# Side-chain swaps in a minibinder against CryarDRAFT_4010

The target was CryarDRAFT_4010, a protein of the UPF0225 family. Its binding site combined a long loop, several strands and a helical patch, offering hydrophobic surface, acidic side chains and exposed backbone.

Target sequence, possibly one domain of the protein: MSVCPCGSRRTYDECCGPFHGGGAAPTAEALMRSRYSAFARGLAPYLLSTWHPRTRPGELELDPGITWRALQIVDTVDGGPGDDSGIVEFRAVARTAGGERHVQHERSTFSRVGGRWVYVDGGSGPLLR

Starting binder, 63 residues: QLSKADRKKLRKNAAWFARITEAELEEALSKAKGDAPVLMFIRGGYARMTPALIKELLRIKQQ

The predicted pose of the binder on its target:
């Protein structure tokens, strides 16, 4: 019934919900979209479990006052079903409880750990000021 | 200088915070209002960080 936060125009149950329920994301882009939706839905355990152990924060405190407004997938490099690594470049728009608008632009790297896609790190893409 | 809470946060998140660039830290500090935490969007997530913690991270990067 509810539209998926990631902007795919599919329902949550048809898009990111299965991954939040334990299903493996088939591509790096699908994982990235599922992590965006997890931020929007406050699912910190999912975010930590899909984060590469080498780069994972020791704790992640999500702020329920942040509203996620939009996600744009700008580019992908590899990250397909048969790949072991991939890059997803995205822009994400958030609004804080105080009304401040933030645009995050990142080139994120993804890899497989135990056969499943995980987030590794954001590329240092200095183009956004 | 860091509060006990800030030292714990730095310890728990050192690897994650190391991915924040000097430019990002300087931008965050420019937005600080007094001692109030600044919301920082970091690689893969976000965190609220006090100016004292941001300054400490800058000091670490400049060594």
């Amino acid at each position: 019934m509810s539209v998926c936060p990631c902007g795919s125009r599919r329902t949550y149950d048809e898009c990111c919900g299965p991954f939040h329920g334990g299903g493996a994301a088939p591509t790096a882009e699908a994982l990235m979209r599922s992590r965006y939706s997890a931020f929007a839905r406050g699912l910190a355990p999912y975010l930590l479990s899909t984060w590469h152990p080498r780069t994972r924060p020791g704790e992640l405190e999500l702020d329920p006052g942040i509203t996620w407004r939009a996600l744009q997938i700008v580019d992908t490099v590899d990250g397909g079903p048969g790949d072991d690594s991939g890059i997803v470049e995205f822009r994400a728009v958030a609004r804080t409880a105080g009304g401040e608008r933030h645009v995050q632009h990142e080139r994120s790297t993804f890899s497989r750990v135990g056969g499943r896609w995980v987030y590794v790190d954001g590329g240092s893409g200095p183009l956004l000021r | 200088q860091l509060s006990k809470a800030d030292r714990k946060k730095l310890r728990k998140n050192a690897a994650w915070f190391a991915r924040i660039t000097e430019a990002e830290l300087e931008e965050a500090l420019s937005k600080a209002k007094g001692d109030a935490p600044v919301l920082m969007f970091i690689r893969g997530g976000y965190a609220r960080m006090t100016p004292a913690l941001i300054k400490e991270l800058l000091r670490i990067k400049q060594q």

The binder's first helix placed Lys12, Asn13 and Trp16 against the target loop from Trp51 to Leu60, and Arg19 beside target Asp121. Two binder strands, joined by a turn containing Gly44 and Gly45, presented Leu39, Phe41, Tyr46 and Arg48.

All structures and binding effects here, however plausible, were computed rather than measured. Each variant was built from and compared with the best design so far, called the working design.

## Y46M and R48N

When introduced into the binder's second strand, Y46M and R48N had no appreciable effect on predicted binding. Like the tyrosine, Met46 lay against target Phe39, Leu62, Asp63, Ile66 and Trp68, although the hydrogen bond to the Asp63 backbone disappeared. Binder Asn48 gave up the salt bridge to that same aspartate. Flexible methionine may have preserved enough packing to compensate. The starting binder remained the working design.

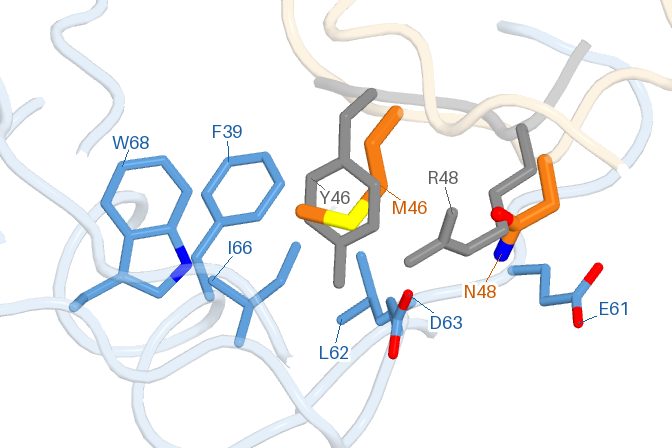
Y46M and R48N near target Phe39, Asp63, Ile66 and Trp68, with old side chains gray, new ones orange and target residues blue. Here and below, any dashes link polar atoms that lie close in one sampled model; the text follows the consensus of the predictions, so the two can differ.

## K12L and R43L

Predicted binding after K12L and R43L deteriorated sharply. Binder Lys12 had rested on target Glu59 and shared a backbone hydrogen bond with target Gly58, while Arg43 in the binder's turn had touched target Gly122. The variant could not be placed reliably. Removing positive charges near an acidic surface may have hurt, but neither swap was tested alone.

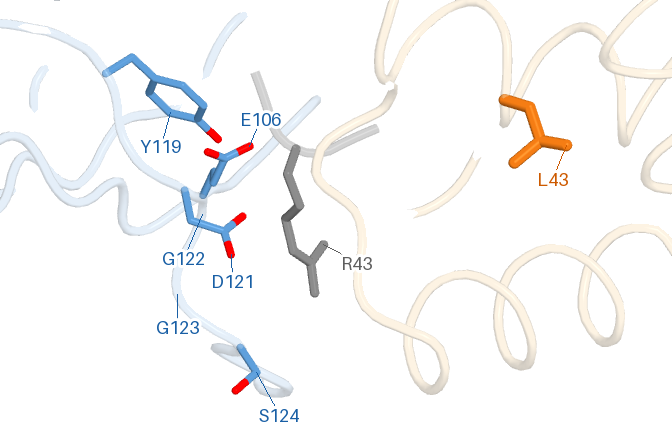
R43L laid onto the earlier design's pose, near target Glu106, Asp121 and Gly122.

## G45S and Y46S

As a result of G45S and Y46S, predicted affinity was lost. Binder Ser46 only grazed target Glu61 and Ile66, abandoning the tyrosine's broad packing, while Ser45, like the glycine, made little contact. Binder Trp16 also slipped off target Trp51 and Leu60. Serine was probably too small and polar to replace Tyr46, although the altered turn could have contributed.

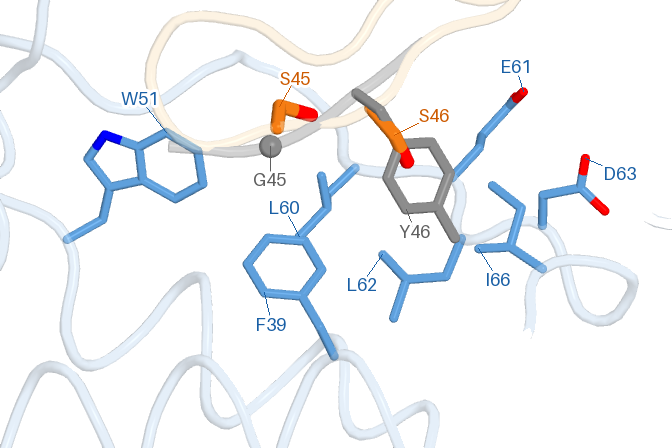
G45S and Y46S near target Phe39, Trp51, Leu60 and Ile66.

## Y46W

Y46W was worth a look, because it severely impaired modelled binding. The tryptophan kept contact with target Trp68 and reached His102, but left target Phe39, Leu62, Asp63 and Ile66. The larger ring apparently could not settle where tyrosine had, so extra aromatic surface was no substitute for fit.

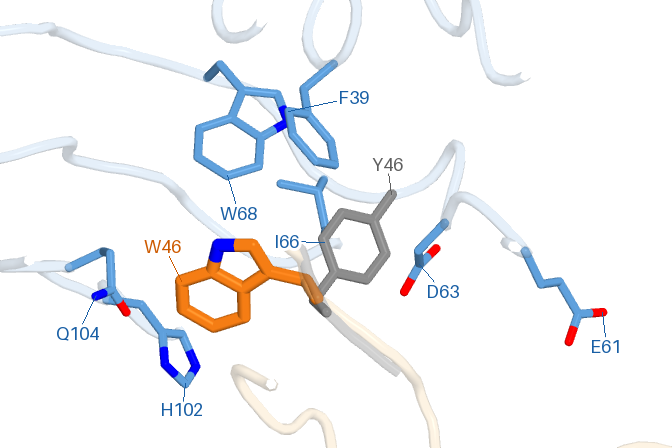
Y46W near target Phe39, Ile66, Trp68 and His102.

## I42R

The bottom line on I42R was poorer predicted binding. In the binder's turn, Ile42 had merely brushed target Gln104, and arginine added only glancing contacts with target Glu106 and Ser124. Binder Arg43 gained backbone hydrogen bonds, while binder Trp16 lost target Leu60. These mixed changes did not clearly explain the decline.

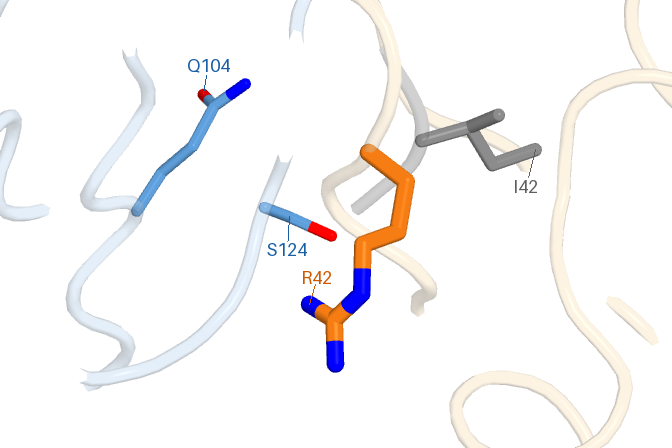
I42R beside target Gln104 and Ser124.

## G45L and Y46F

Following G45L and Y46F, the binder was expected to hold the target far less tightly. No dependable bound structure emerged. Binder Gly45 had sat close to target Phe39, Trp51 and Gln104, where leucine may have lacked room. Phenylalanine also removed the hydroxyl of binder Tyr46, so the effects could not be separated.

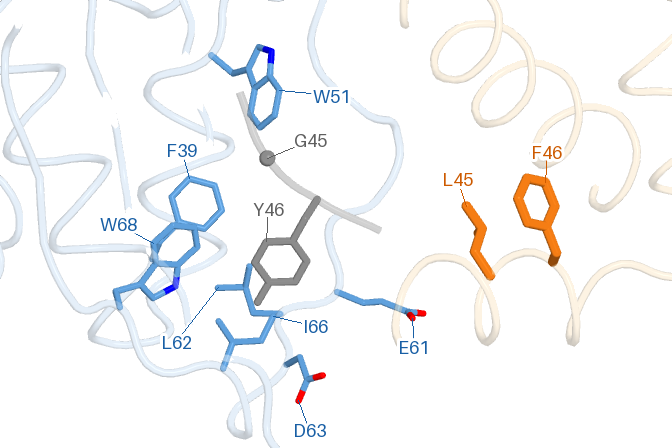
G45L and Y46F laid onto the earlier design's pose, near target Phe39, Trp51, Asp63 and Trp68.

## K12Y and G45F

When introduced together, K12Y and G45F greatly impaired predicted binding and left the binder's position uncertain. The first swap removed a positive charge beside target Glu59, and the second put a ring into the binder's turn. Glycine permits backbone shapes that other residues resist, so strain at position 45 was a plausible but unproven cause.

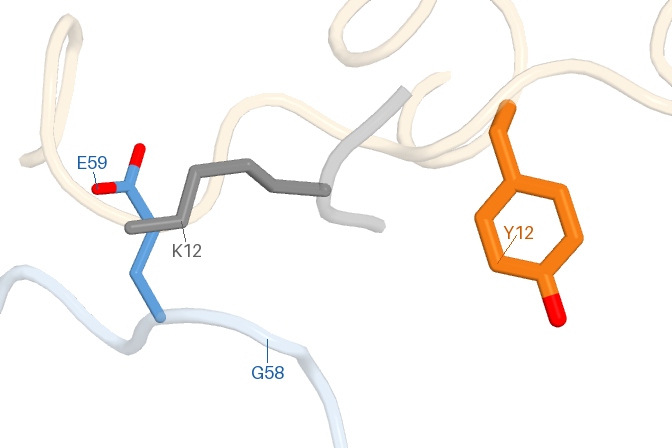
K12Y laid onto the earlier design's pose, beside target Gly58 and Glu59.

## R19N and L39V

Computed binding after R19N and L39V improved. On the binder's first helix, Asn19 replaced the salt bridge to target Asp121 with a hydrogen bond. On its first strand, Val39 maintained leucine's contact with target Ile66. Valine generally suits strands and may have steadied this one, but neither swap could take sole credit. Both entered the working design.

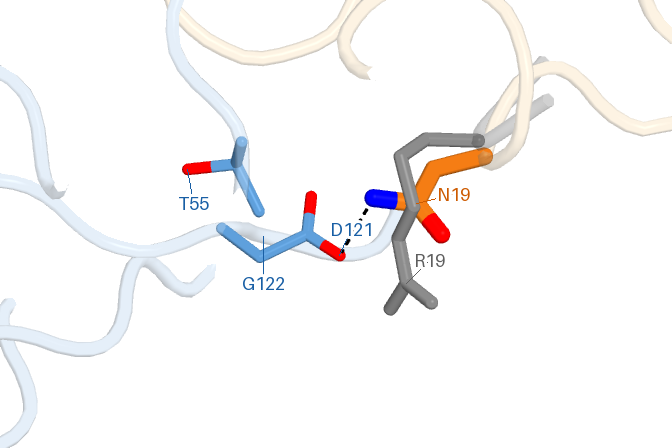
R19N near target Thr55, Asp121 and Gly122.

## N13R and G44Y

As a result of N13R and G44Y, much of the predicted affinity was lost, and no trustworthy complex formed. Binder Asn13 had hydrogen-bonded to the backbone of target Gly58 and Glu59, and the backbone of binder Gly44 to target Arg35 and Tyr119. Such bonds need close, well-aligned partners, an arrangement either bulky replacement could have disturbed.

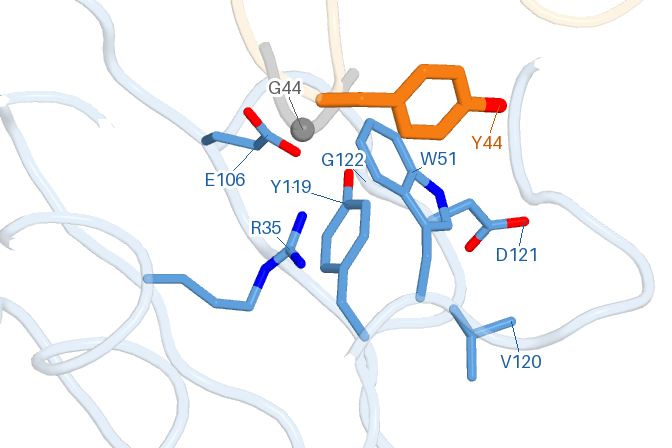
G44Y near target Arg35, Trp51, Glu106 and Tyr119.

## N13F

N13F deserved attention, because on its own it drastically impaired predicted binding. The binder's placement became unreliable. A phenyl ring cannot reproduce the hydrogen bonds of asparagine's amide to target Gly58 and Glu59, suggesting that this helix position needed a precise polar fit.

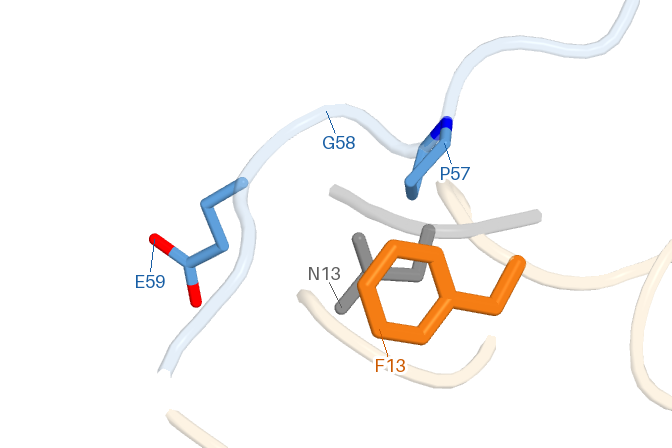
N13F beside target Pro57, Gly58 and Glu59.

## Y46I

The verdict on Y46I was much poorer modelled binding. Isoleucine still touched target Phe39, Ile66 and Trp68, but lost Leu62 and Asp63, including the hydrogen bond to the latter's backbone. Methionine had also lacked that bond yet kept the full packing, so isoleucine's shorter, branched shape seemed the likelier problem.

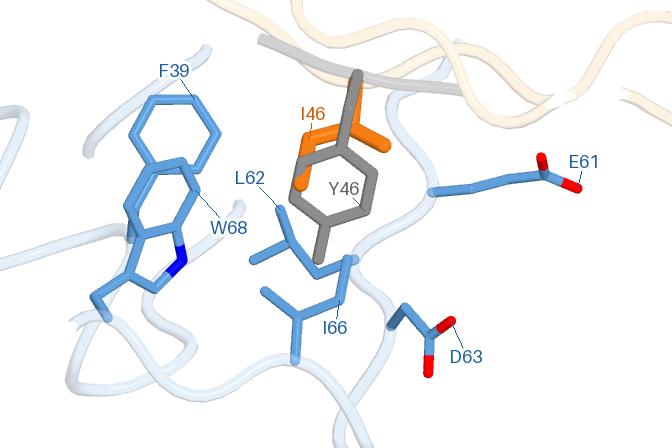
Y46I near target Phe39, Leu62, Asp63, Ile66 and Trp68.

## N13H

Following N13H, the binder was predicted to bind far less tightly. Histidine retained the hydrogen bonds to the backbone of target Gly58 and Glu59 and even added packing against Glu59, while binder Asn19 lost its bond to target Asp121. These modest changes did not account for so large a drop.

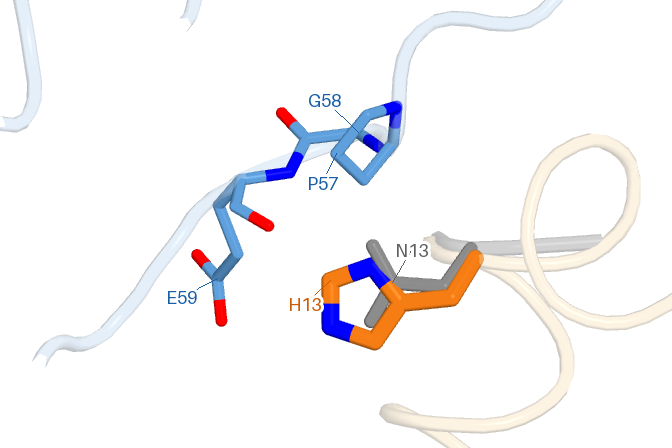
N13H beside target Pro57, Gly58 and Glu59.

## K31R and G44E

When introduced into the working design, K31R and G44E strongly impaired computed binding. Position 31, on the binder's second helix, made no lasting target contact either way. Binder Glu44 formed a salt bridge with target Arg35 and a hydrogen bond with target Ser108, but lost glycine's original backbone bonds and brought negative charge close to target Glu106. Repulsion and crowding probably outweighed the new contacts.

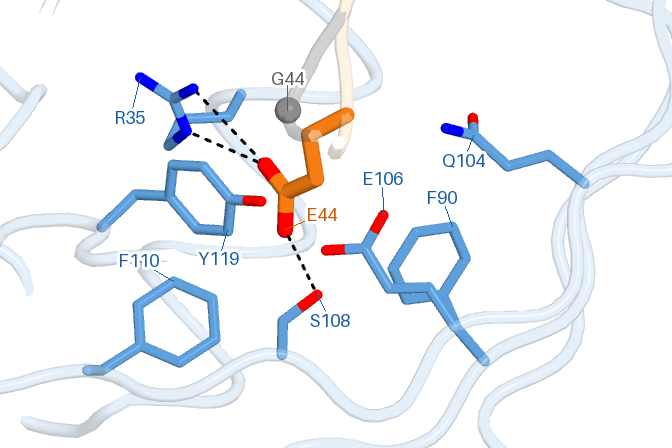
G44E among target Arg35, Phe90, Glu106, Ser108 and Tyr119.

## R43P

Predicted binding after R43P improved. Proline stayed against target Gly122 but gave up arginine's hydrogen bond to that residue's backbone. Binder Arg48 gained packing against target Asp63, while binder Asn19 lost its bond to target Asp121. Because proline restricts the backbone, it may have held the turn in its binding shape. Pro43 was carried forward.

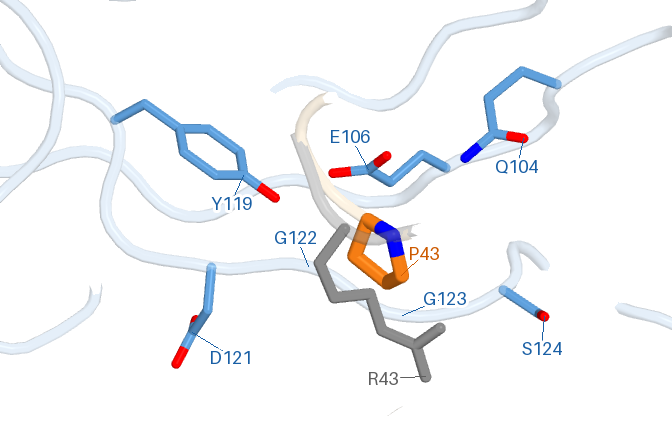
R43P near target Glu106, Tyr119, Asp121 and Gly122.

## W16F

As a result of W16F, modelled affinity fell. Tryptophan on the binder's first helix had spanned target Trp51, Pro57 and Leu60, whereas phenylalanine no longer reached Leu60. New polar contacts elsewhere apparently did not make up for the reduced hydrophobic coverage.

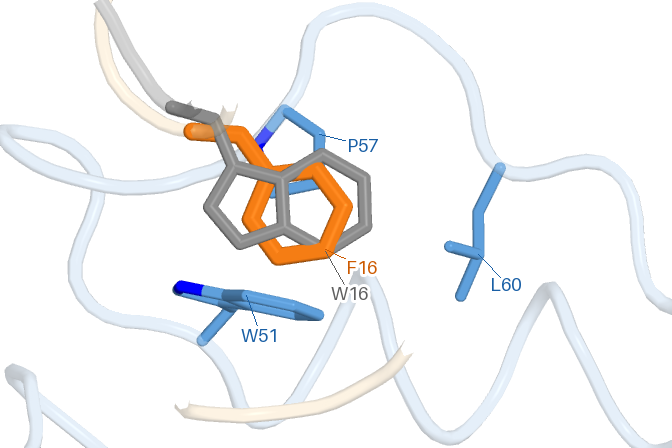
W16F against target Trp51, Pro57 and Leu60.

## N19R and F41K

N19R with F41K merited a look, because the pair improved predicted binding. Restoring binder Arg19 recovered the salt bridge to target Asp121, where asparagine had ceased to make steady contact. On the binder's first strand, Lys41 gave up phenylalanine's packing with target Trp68, Ala94 and Thr96, kept target His102, and hydrogen-bonded to the backbone of target Val103. Binder Ile42 gained a backbone bond to target Gln104. These polar links plausibly repaid the lost packing, although each swap's share was unknown. Both joined the working design.

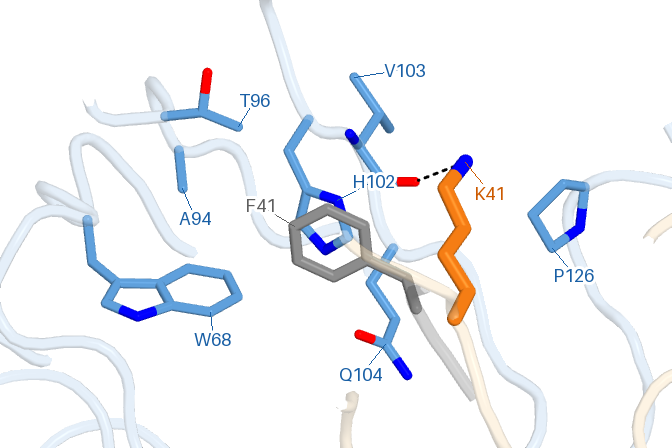
F41K near target Trp68, Thr96, His102 and Val103.

## R19N and Y46F

The bottom line on R19N and Y46F was far poorer predicted binding, with no credible docking arrangement. Asparagine could not form the salt bridge to target Asp121, and phenylalanine lacked a hydroxyl for the backbone of target Asp63. R19N had earlier been part of an improvement, which cast suspicion on Y46F, but the surrounding binder had since changed.

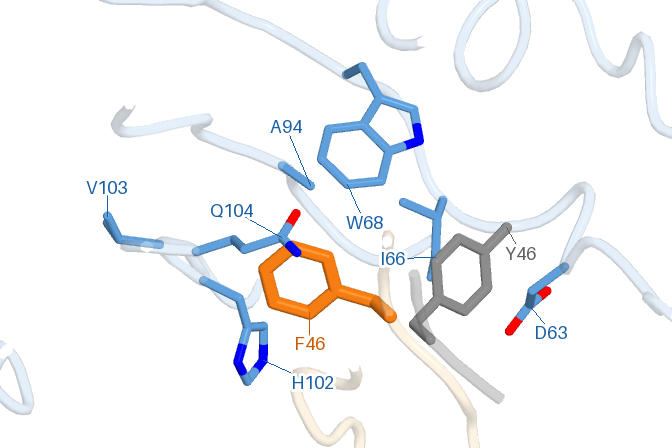
Y46F near target Asp63, Ile66, Trp68 and His102.

## W16Y and K41Y

Following W16Y and K41Y, the binder was expected to bind less tightly. Binder Tyr16, like phenylalanine before it, missed target Leu60. Binder Tyr41 regained contact with target Trp68 but lost the hydrogen bond to target Val103, and the bond from binder Ile42 to target Gln104 also vanished. Either swap could have been responsible.

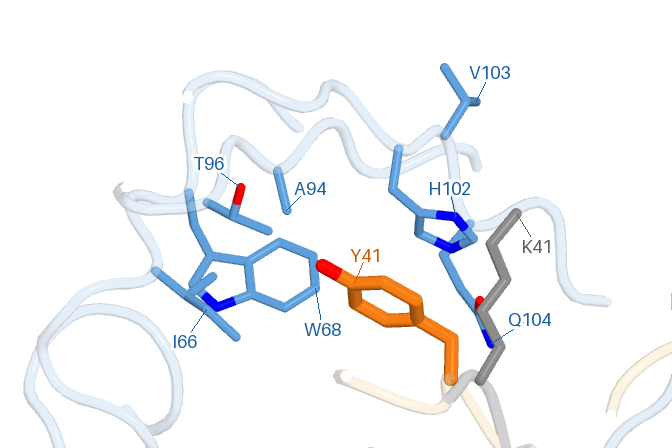
K41Y near target Trp68, His102, Val103 and Gln104.

## R19K and Y46V

When introduced together, R19K and Y46V severely impaired predicted binding, leaving the bound orientation unresolved. Lysine preserved the positive charge that had paired with target Asp121, though with shorter reach. Valine, short and branched like isoleucine, seemed the likelier cause, since it probably could not cover the surface beneath binder Tyr46. Neither swap was kept.

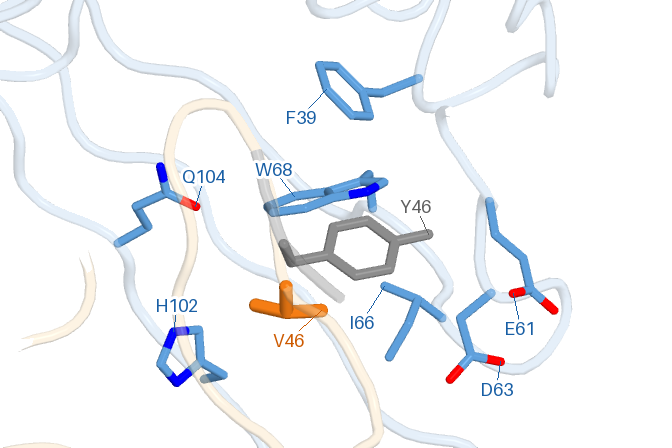
Y46V near target Phe39, Asp63, Ile66 and Trp68.

## The design with L39V, F41K and R43P

The best design overall was: QLSKADRKKLRKNAAWFARITEAELEEALSKAKGDAPVVMKIPGGYARMTPALIKELLRIKQQ

It differed from the start by L39V, F41K and R43P, position 19 having returned to arginine. Its predicted binding was far better than that of the starting binder, and its interface was modelled with confidence.

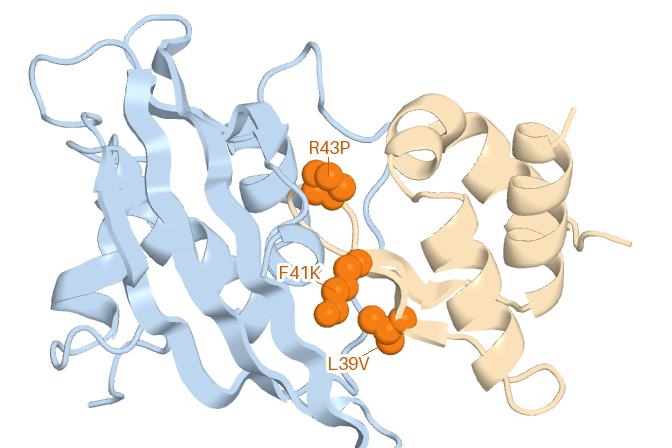
The whole final complex, with the target pale blue, the binder pale orange and the side chains changed by L39V, F41K and R43P as orange spheres.

## What this target wanted from a binder

On the binder's first helix, the predictions favored Asn13 for hydrogen bonding to the backbone of target Gly58 and Glu59, and Trp16 for a ring broad enough to span target Trp51, Pro57 and Leu60. Larger residues at 13 and smaller aromatics at 16 fared poorly. In the best design, binder Lys9, Arg19 and Arg48 paired with target Glu61, Asp121 and Asp63 respectively, although neither arginine was always required.

In the binder's first strand and turn, the predictions favored proline at 43 and, with less direct support, a compact hydrophobic valine at 39 and a hydrogen-bonding lysine at 41. They also favored glycines at 44 and 45, whose backbones bonded to target Arg35, Gln104, Glu106 and Tyr119. Every variant replacing either glycine did worse, though each carried a second swap.

At binder position 46, the predictions favored tyrosine, which covered target Phe39, Leu62, Ile66 and Trp68 while bonding to the backbone of target Asp63. Only methionine, tested alongside R48N, appeared to substitute. Oversized, small or short branched side chains were the ones to avoid there, and even phenylalanine appeared only in variants with much weaker predicted binding.